The target was UPF0235 protein A2537_03090.

Target sequence: MSKIKIRVLPRSSKNEVIGEMSDGTLKVKLTAPPVDGKANDSLIKLLADYFDKPKSKIKIAAGATSKNKTIELFD

Starting antibody Fv (heavy and light chain residues marked H: and L:, each chain numbered sequentially): VH: QVQLQESGPGLVKPSETLSLTCTVSGGSISDDLLLFTWIRQSPGKGLEWIGHIKYDGSAHYNPSLKSRLTISIDTSKTQFSLKLSSVTAADTAIYYCVRNDLDEPSAIWGQGTMVTVSS VL: DIQMTQSPSSLSASVGDRVTITCQASQDIYDFLNWYQQKPGKAPKLLIYDATKLQTGVPSRFSGSGSGTDFTFTISSLQPEDIATYFCQHTAEPPGAFGGGTKVEIK

Predicted starting complex, target first:
Amino acid sequence: MSKIKIRVLPRSSKNEVIGEMSDGTLKVKLTAPPVDGKANDSLIKLLADYFDKPKSKIKIAAGATSKNKTIELFD
Amino acid sequence: QVQLQESGPGLVKPSETLSLTCTVSGGSISDDLLLFTWIRQSPGKGLEWIGHIKYDGSAHYNPSLKSRLTISIDTSKTQFSLKLSSVTAADTAIYYCVRNDLDEPSAIWGQGTMVTVSS
Amino acid sequence: DIQMTQSPSSLSASVGDRVTITCQASQDIYDFLNWYQQKPGKAPKLLIYDATKLQTGVPSRFSGSGSGTDFTFTISSLQPEDIATYFCQHTAEPPGAFGGGTKVEIK
Repeated sequence: MSKIKIRVLPRSSKNEVIGEMSDGTLKVKLTAPPVDGKANDSLIKLLADYFDKPKSKIKIAAGATSKNKTIELFD
Repeated sequence: QVQLQESGPGLVKPSETLSLTCTVSGGSISDDLLLFTWIRQSPGKGLEWIGHIKYDGSAHYNPSLKSRLTISIDTSKTQFSLKLSSVTAADTAIYYCVRNDLDEPSAIWGQGTMVTVSS
Repeated sequence: DIQMTQSPSSLSASVGDRVTITCQASQDIYDFLNWYQQKPGKAPKLLIYDATKLQTGVPSRFSGSGSGTDFTFTISSLQPEDIATYFCQHTAEPPGAFGGGTKVEIK
């Protein structure tokens, strides 16, 4: 199990991982607001594709209603 | 309390390798959300981010230094290090080691160590 | 790489004055910008993060504003202990470049 930080750029034109911040935090564009449950579902789907992992191996550990989220990745 | 201390030679000859170690005390070093960073400050270029490393050894380098730069981490010694090869006078600076915690906005800085590149 | 242009390089002001420092990024960095204070012989100290957020323990006379490419740092009422050099740094991608700094002095 490993942890990463995500910074969400909400209300974007599409869902997309757009690279890393200087500290390795992953920048992610989402079409929905960060407080929306649909935004979190879209995020998990996007990260599953990005990390080549099943959605069941990706958990939002903190910041479910925040632009700054902590994600757990399970093996 | 987490503290960082830089150590290494204060004087390095041109064309040789600058080698510094940062010792981390009073806290964990083996955490995915911790980032161990080198920053330098010179009169000519001001503050300059050099690079960083995580405890798993994954590192990122400033492209301007990448060809001469290695950052490494030794979790058993709670240390991370900097090697910069083929130094010139332009590498004369105060070198800081820094620990970022990605859950915190601010970081913990060492006191800095002056490195002079001179014959 | 993203370049940060900071101005002015130095300024003098009286105690109680409003002080304003600017940074401009060469491309959109959203709100990924920090402001630091550095006193002689010391490491930089974070004052403002994410362009506008005040770090814990930092006096409320310090503030930051802006997004995108244009950012402003303000000291609403300059105090003697605010004599320092101030830097911006973007955090949008590696390398996280710093601005050239602004030395603030008392008249």

All structures and binding effects here are computed estimates that experiments would have to confirm.

## Trial 1: L:Y30D

As far as predicted binding went, L:Y30D was highly detrimental. The CDR-L1 tyrosine had rested against target L9, whereas aspartate only grazed target R7, L9 and K67, and H:L33 lost its packing against target K5. Despite the positive charges nearby, a broad side chain covering the leucine seemed more useful than another acid.

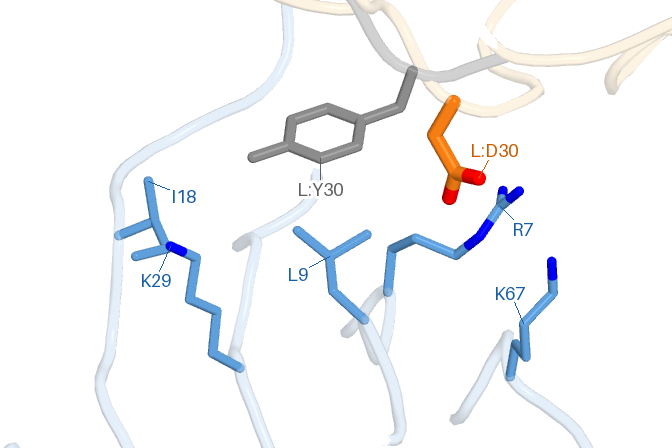
L:Y30D near target R7, L9 and K67, with the old side chain gray, the new one orange and target residues blue. Each close-up shows one of several predicted models, with close polar atoms joined by dashes; only those that persist from model to model count as bonds in the text.

## Trial 2: L:D50I

Predicted affinity following L:D50I turned out far lower. In the parent, this CDR-L2 aspartate formed a salt bridge with target R7. The variant could not be placed reliably on the target, perhaps because isoleucine offered the arginine neither a charge nor a hydrogen-bonding group.

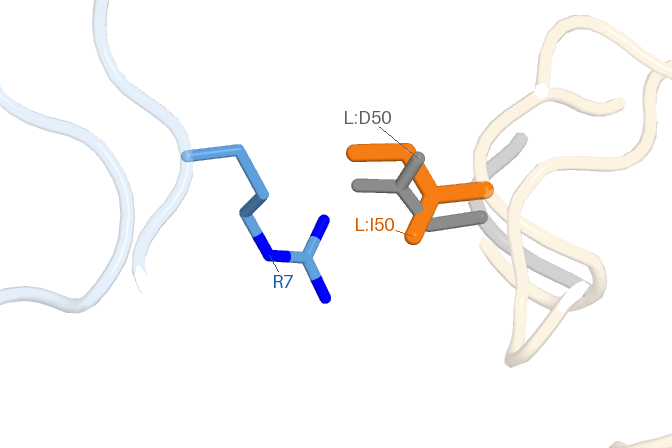
L:D50I beside target R7.

## Trial 3: L:E93R

Carrying L:E93R, the binder formed a far weaker modelled interaction than the parent. The CDR-L3 glutamate had only brushed target E20, M21, S22 and K27, yet arginine left the binding arrangement uncertain. Repulsion from target K27 was possible, but such faint contacts did not explain the size of the loss.

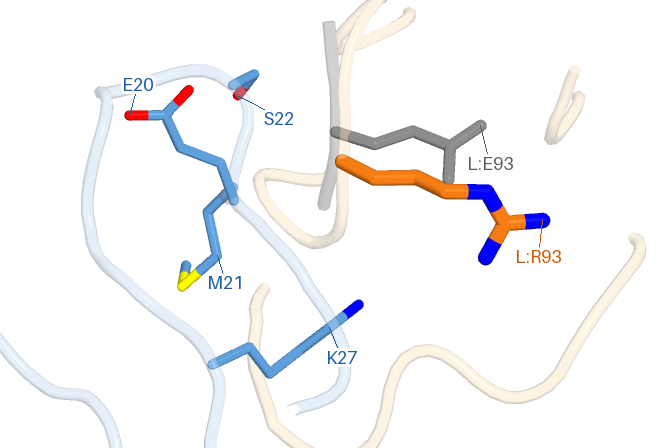
L:E93R with target E20, M21, S22 and K27.

## Trial 4: L:G96L

According to the prediction, L:G96L made the binder much worse at holding the target. This CDR-L3 glycine had been just within reach of target S22, and with leucine no dependable complex emerged. The branched side chain may have been too large for the space, or may have disturbed the loop.

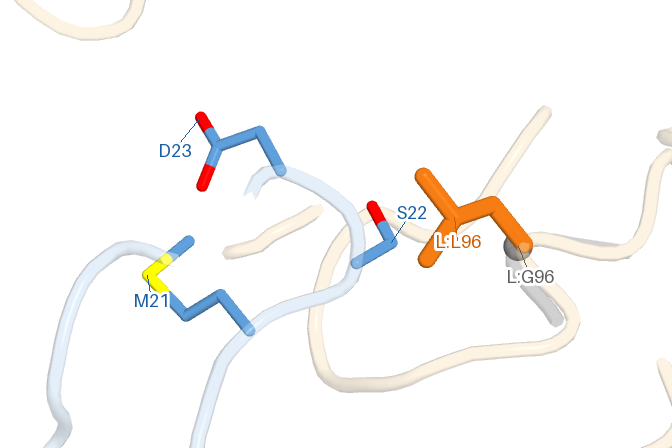
L:G96L laid onto the parent's pose, with target M21, S22 and D23.

## Trial 5: H:L102T

Computed binding with H:L102T worsened sharply. The CDR-H3 leucine had packed against target K5 and D23, while the variant's position on the target was unresolved. Shorter and more polar, threonine probably could not cover the same surface, which may have included the lysine's hydrocarbon stem.

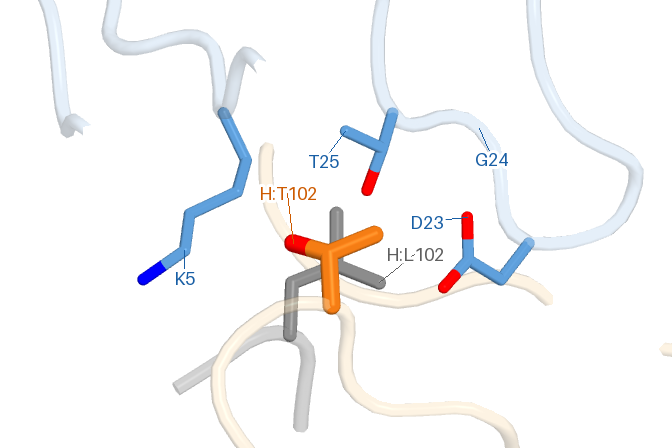
H:L102T among target K5, D23, G24 and T25.

## Trial 6: L:A92T

For predicted binding, L:A92T was very damaging. The CDR-L3 alanine had hydrogen-bonded to target K27 through its backbone. Threonine could in principle do the same, but no trustworthy complex resulted, suggesting that its branching close to the main chain crowded or reshaped the loop.

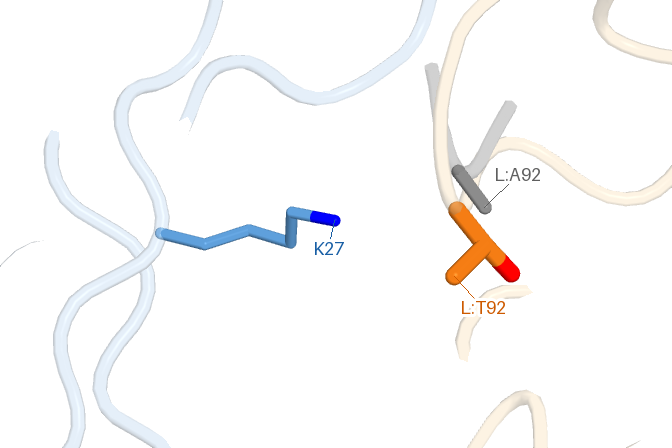
L:A92T next to target K27.

## Trial 7: L:H90N

Computed affinity after L:H90N came out much lower. The CDR-L3 histidine had made only glancing contact with target S22, and the variant had no clear placement. Direct contacts did not account for this, though histidine may have supported the loop from within.

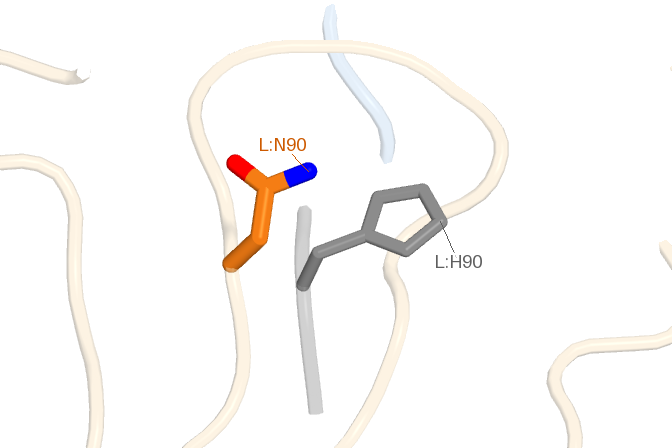
L:H90N, with no target residue close enough to be drawn.

## Trial 8: L:D50S

With L:D50S, the binder's predicted interaction was far weaker than the parent's. Like isoleucine, serine removed the charge that had paired with target R7 and left the docking uncertain. Similar losses with a hydrophobic and a small polar residue pointed to the negative charge as the important feature.

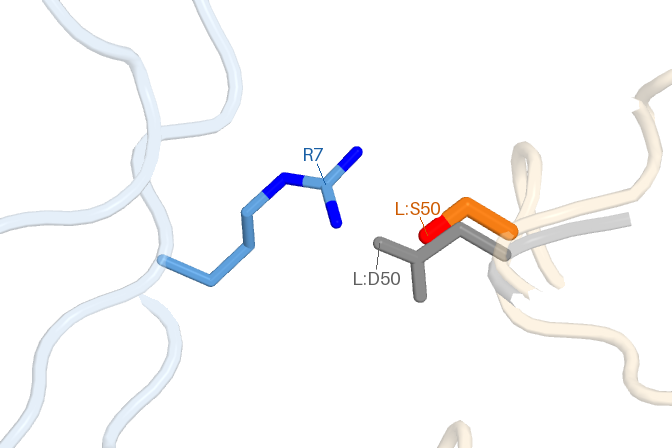
L:D50S beside target R7.

## Trial 9: H:D103Y

H:D103Y was predicted to make the binder far worse at holding the target. The CDR-H3 aspartate had formed a salt bridge with target K5, and the tyrosine variant gave no reliable bound structure. Because the substitution both removed charge and added bulk, this trial alone could not separate the two.

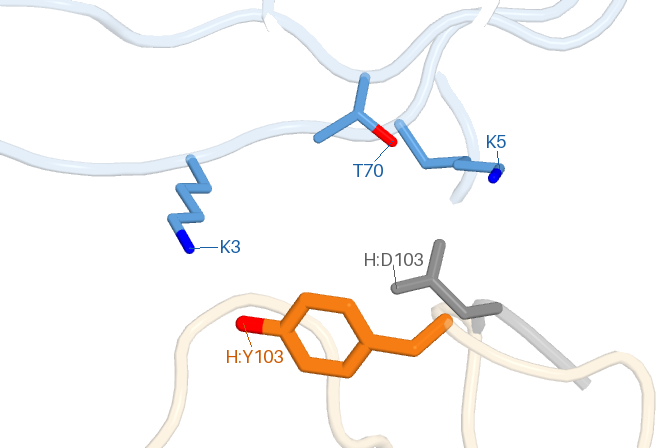
H:D103Y with target K3, K5 and T70.

## Trial 10: H:D32Y

Modelled binding with H:D32Y worsened greatly. In CDR-H1, the aspartate had nestled against target S2 and K3 and hydrogen-bonded to the latter's backbone. The variant could not be positioned with confidence, plausibly because a long aromatic side chain could not reproduce that close polar fit.

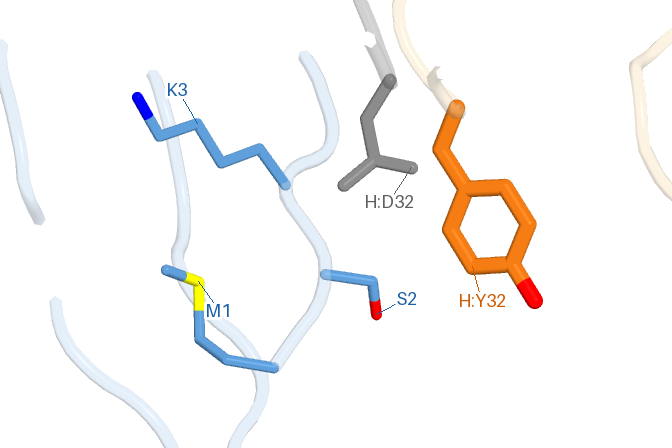
H:D32Y near target M1, S2 and K3.

## Trial 11: L:F32Y

In terms of computed binding, L:F32Y was strongly detrimental. The CDR-L1 phenylalanine had sat among target R7, L9, M21 and K27, and merely adding a hydroxyl left the complex ill-defined. The site may have lacked room for that group, or a partner to offset the cost of burying it.

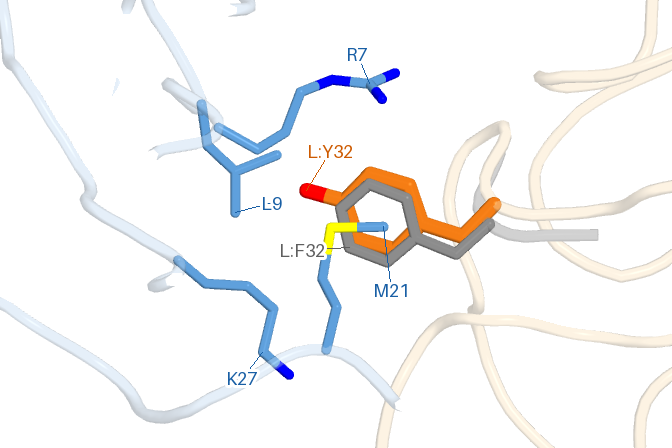
L:F32Y among target R7, L9, M21 and K27.

## Trial 12: L:D31N

Predicted affinity following L:D31N was essentially unchanged, and the parent stayed. The CDR-L1 aspartate's salt bridges with target R7 and K67 gave way to a faint contact with the arginine, while L:P94 gained packing against target M21. Either those bridges contributed little or the new packing compensated.

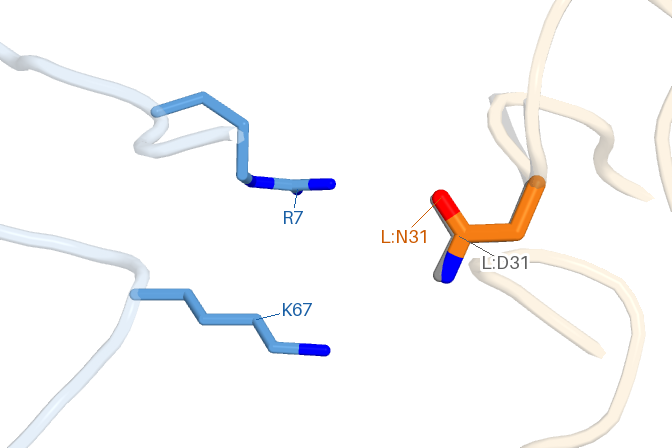
L:D31N with target R7 and K67.

## Trial 13: L:F32L

Carrying L:F32L, the binder formed a stronger predicted interaction than the parent, and took its place. Leucine kept phenylalanine's packing against target R7 and M21 but gave up target L9 and K27. Meanwhile, L:Y30 gained contact with target P10 and K29. Together with the tyrosine result, this suggested that a smaller nonpolar side chain let CDR-L1 settle more comfortably.

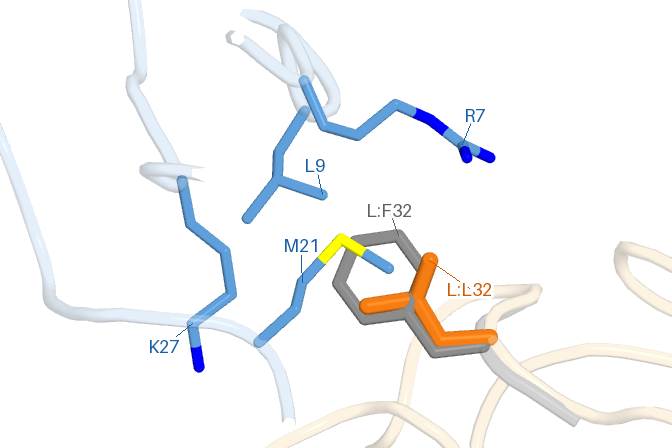
L:F32L among target R7, L9, M21 and K27.

## Trial 14: H:D103S

According to the prediction, H:D103S left the binder about as good at holding the target, and it was not kept. Serine scarcely reached target K5, so the salt bridge disappeared, as did the packing of L:Y30 against target K29. Although the parent had changed, this tolerance suggested that tyrosine's earlier penalty owed more to bulk than to lost charge.

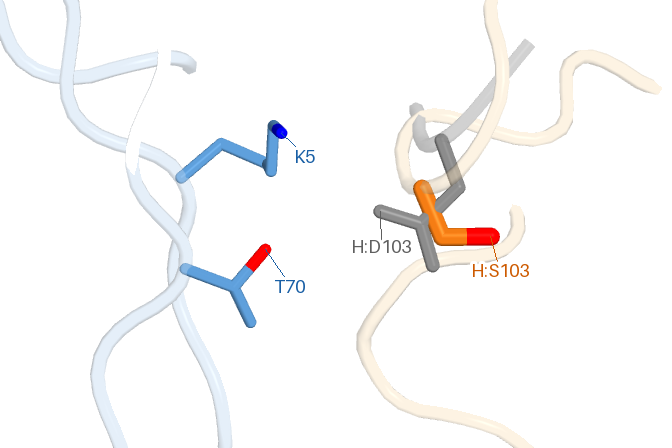
H:D103S with target K5 and T70.

## Trial 15: L:G96P

Predicted binding with L:G96P improved, and the substitution joined L:F32L in the parent. Proline packed against target S22, which glycine had only skimmed, although L:Y30 lost its packing against target P10. Unlike leucine, tried on the starting design, proline's compact ring may have filled the gap without crowding it, while also steadying the CDR-L3 backbone.

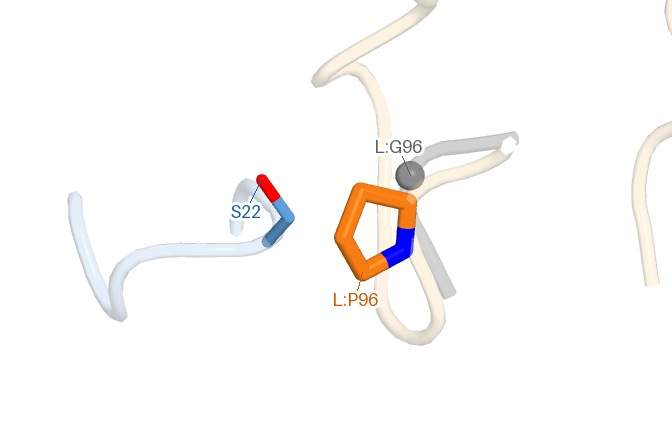
L:G96P beside target S22.

## Trial 16: H:D32Y

As far as modelled binding went, H:D32Y was detrimental on the updated parent too, and was dropped. Tyrosine merely brushed target M1, losing aspartate's packing against target S2 and K3 and its hydrogen bond to that lysine's backbone. This supported the idea that the strand suited a short hydrogen-bond acceptor.

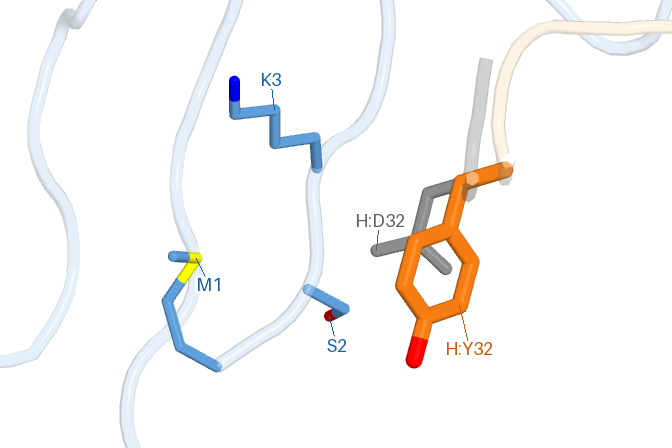
H:D32Y with target M1, S2 and K3.

## Trial 17: L:P94I

Computed affinity following L:P94I turned out about the same, so the parent was retained. The CDR-L3 proline had lain against target M21 and S22, while isoleucine packed only against the serine. The methionine contact therefore seemed dispensable at this position.

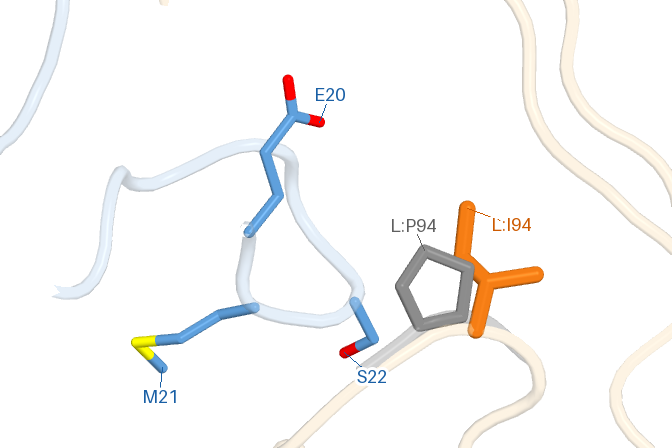
L:P94I near target E20, M21 and S22.

## The resulting design and the target's preferences

The best design combined L:F32L and L:G96P. It was predicted to bind far better than the starting antibody, and its interface was modelled with confidence.

Final sequence: VH: QVQLQESGPGLVKPSETLSLTCTVSGGSISDDLLLFTWIRQSPGKGLEWIGHIKYDGSAHYNPSLKSRLTISIDTSKTQFSLKLSSVTAADTAIYYCVRNDLDEPSAIWGQGTMVTVSS VL: DIQMTQSPSSLSASVGDRVTITCQASQDIYDLLNWYQQKPGKAPKLLIYDATKLQTGVPSRFSGSGSGTDFTFTISSLQPEDIATYFCQHTAEPPPAFGGGTKVEIK

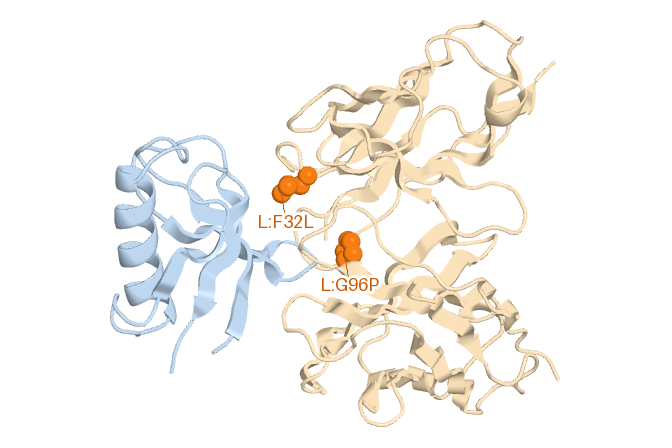
The whole final complex, with the target pale blue, the binder pale orange and the L:F32L and L:G96P side chains as orange spheres.

Along the target's N-terminal strand, the predictions favored short acids at specific places: H:D32 to hydrogen-bond to the backbone of target K3, and L:D50 to pair with target R7. Salt bridges were not equally valuable, since L:D31 tolerated asparagine and H:D103 tolerated serine.

For packing, they favored an aromatic L:Y30 against target L9 and K29, a leucine at H:102 against target K5 and D23, and a medium-sized nonpolar residue at L:32 against target M21. In CDR-L3, the backbones of L:T91 and L:A92 hydrogen-bonded to target S22 and K27 respectively. That loop did best with alanine kept at L:92, proline at L:96, and L:H90 and L:E93 left alone despite their faint contacts, while L:94 accepted either proline or isoleucine.

The changes to avoid, by these predictions, were tyrosine at H:32, H:103 or L:32, short polar replacements for L:Y30 or H:L102, loss of the charge at L:50, and branched side chains at L:92 or L:96.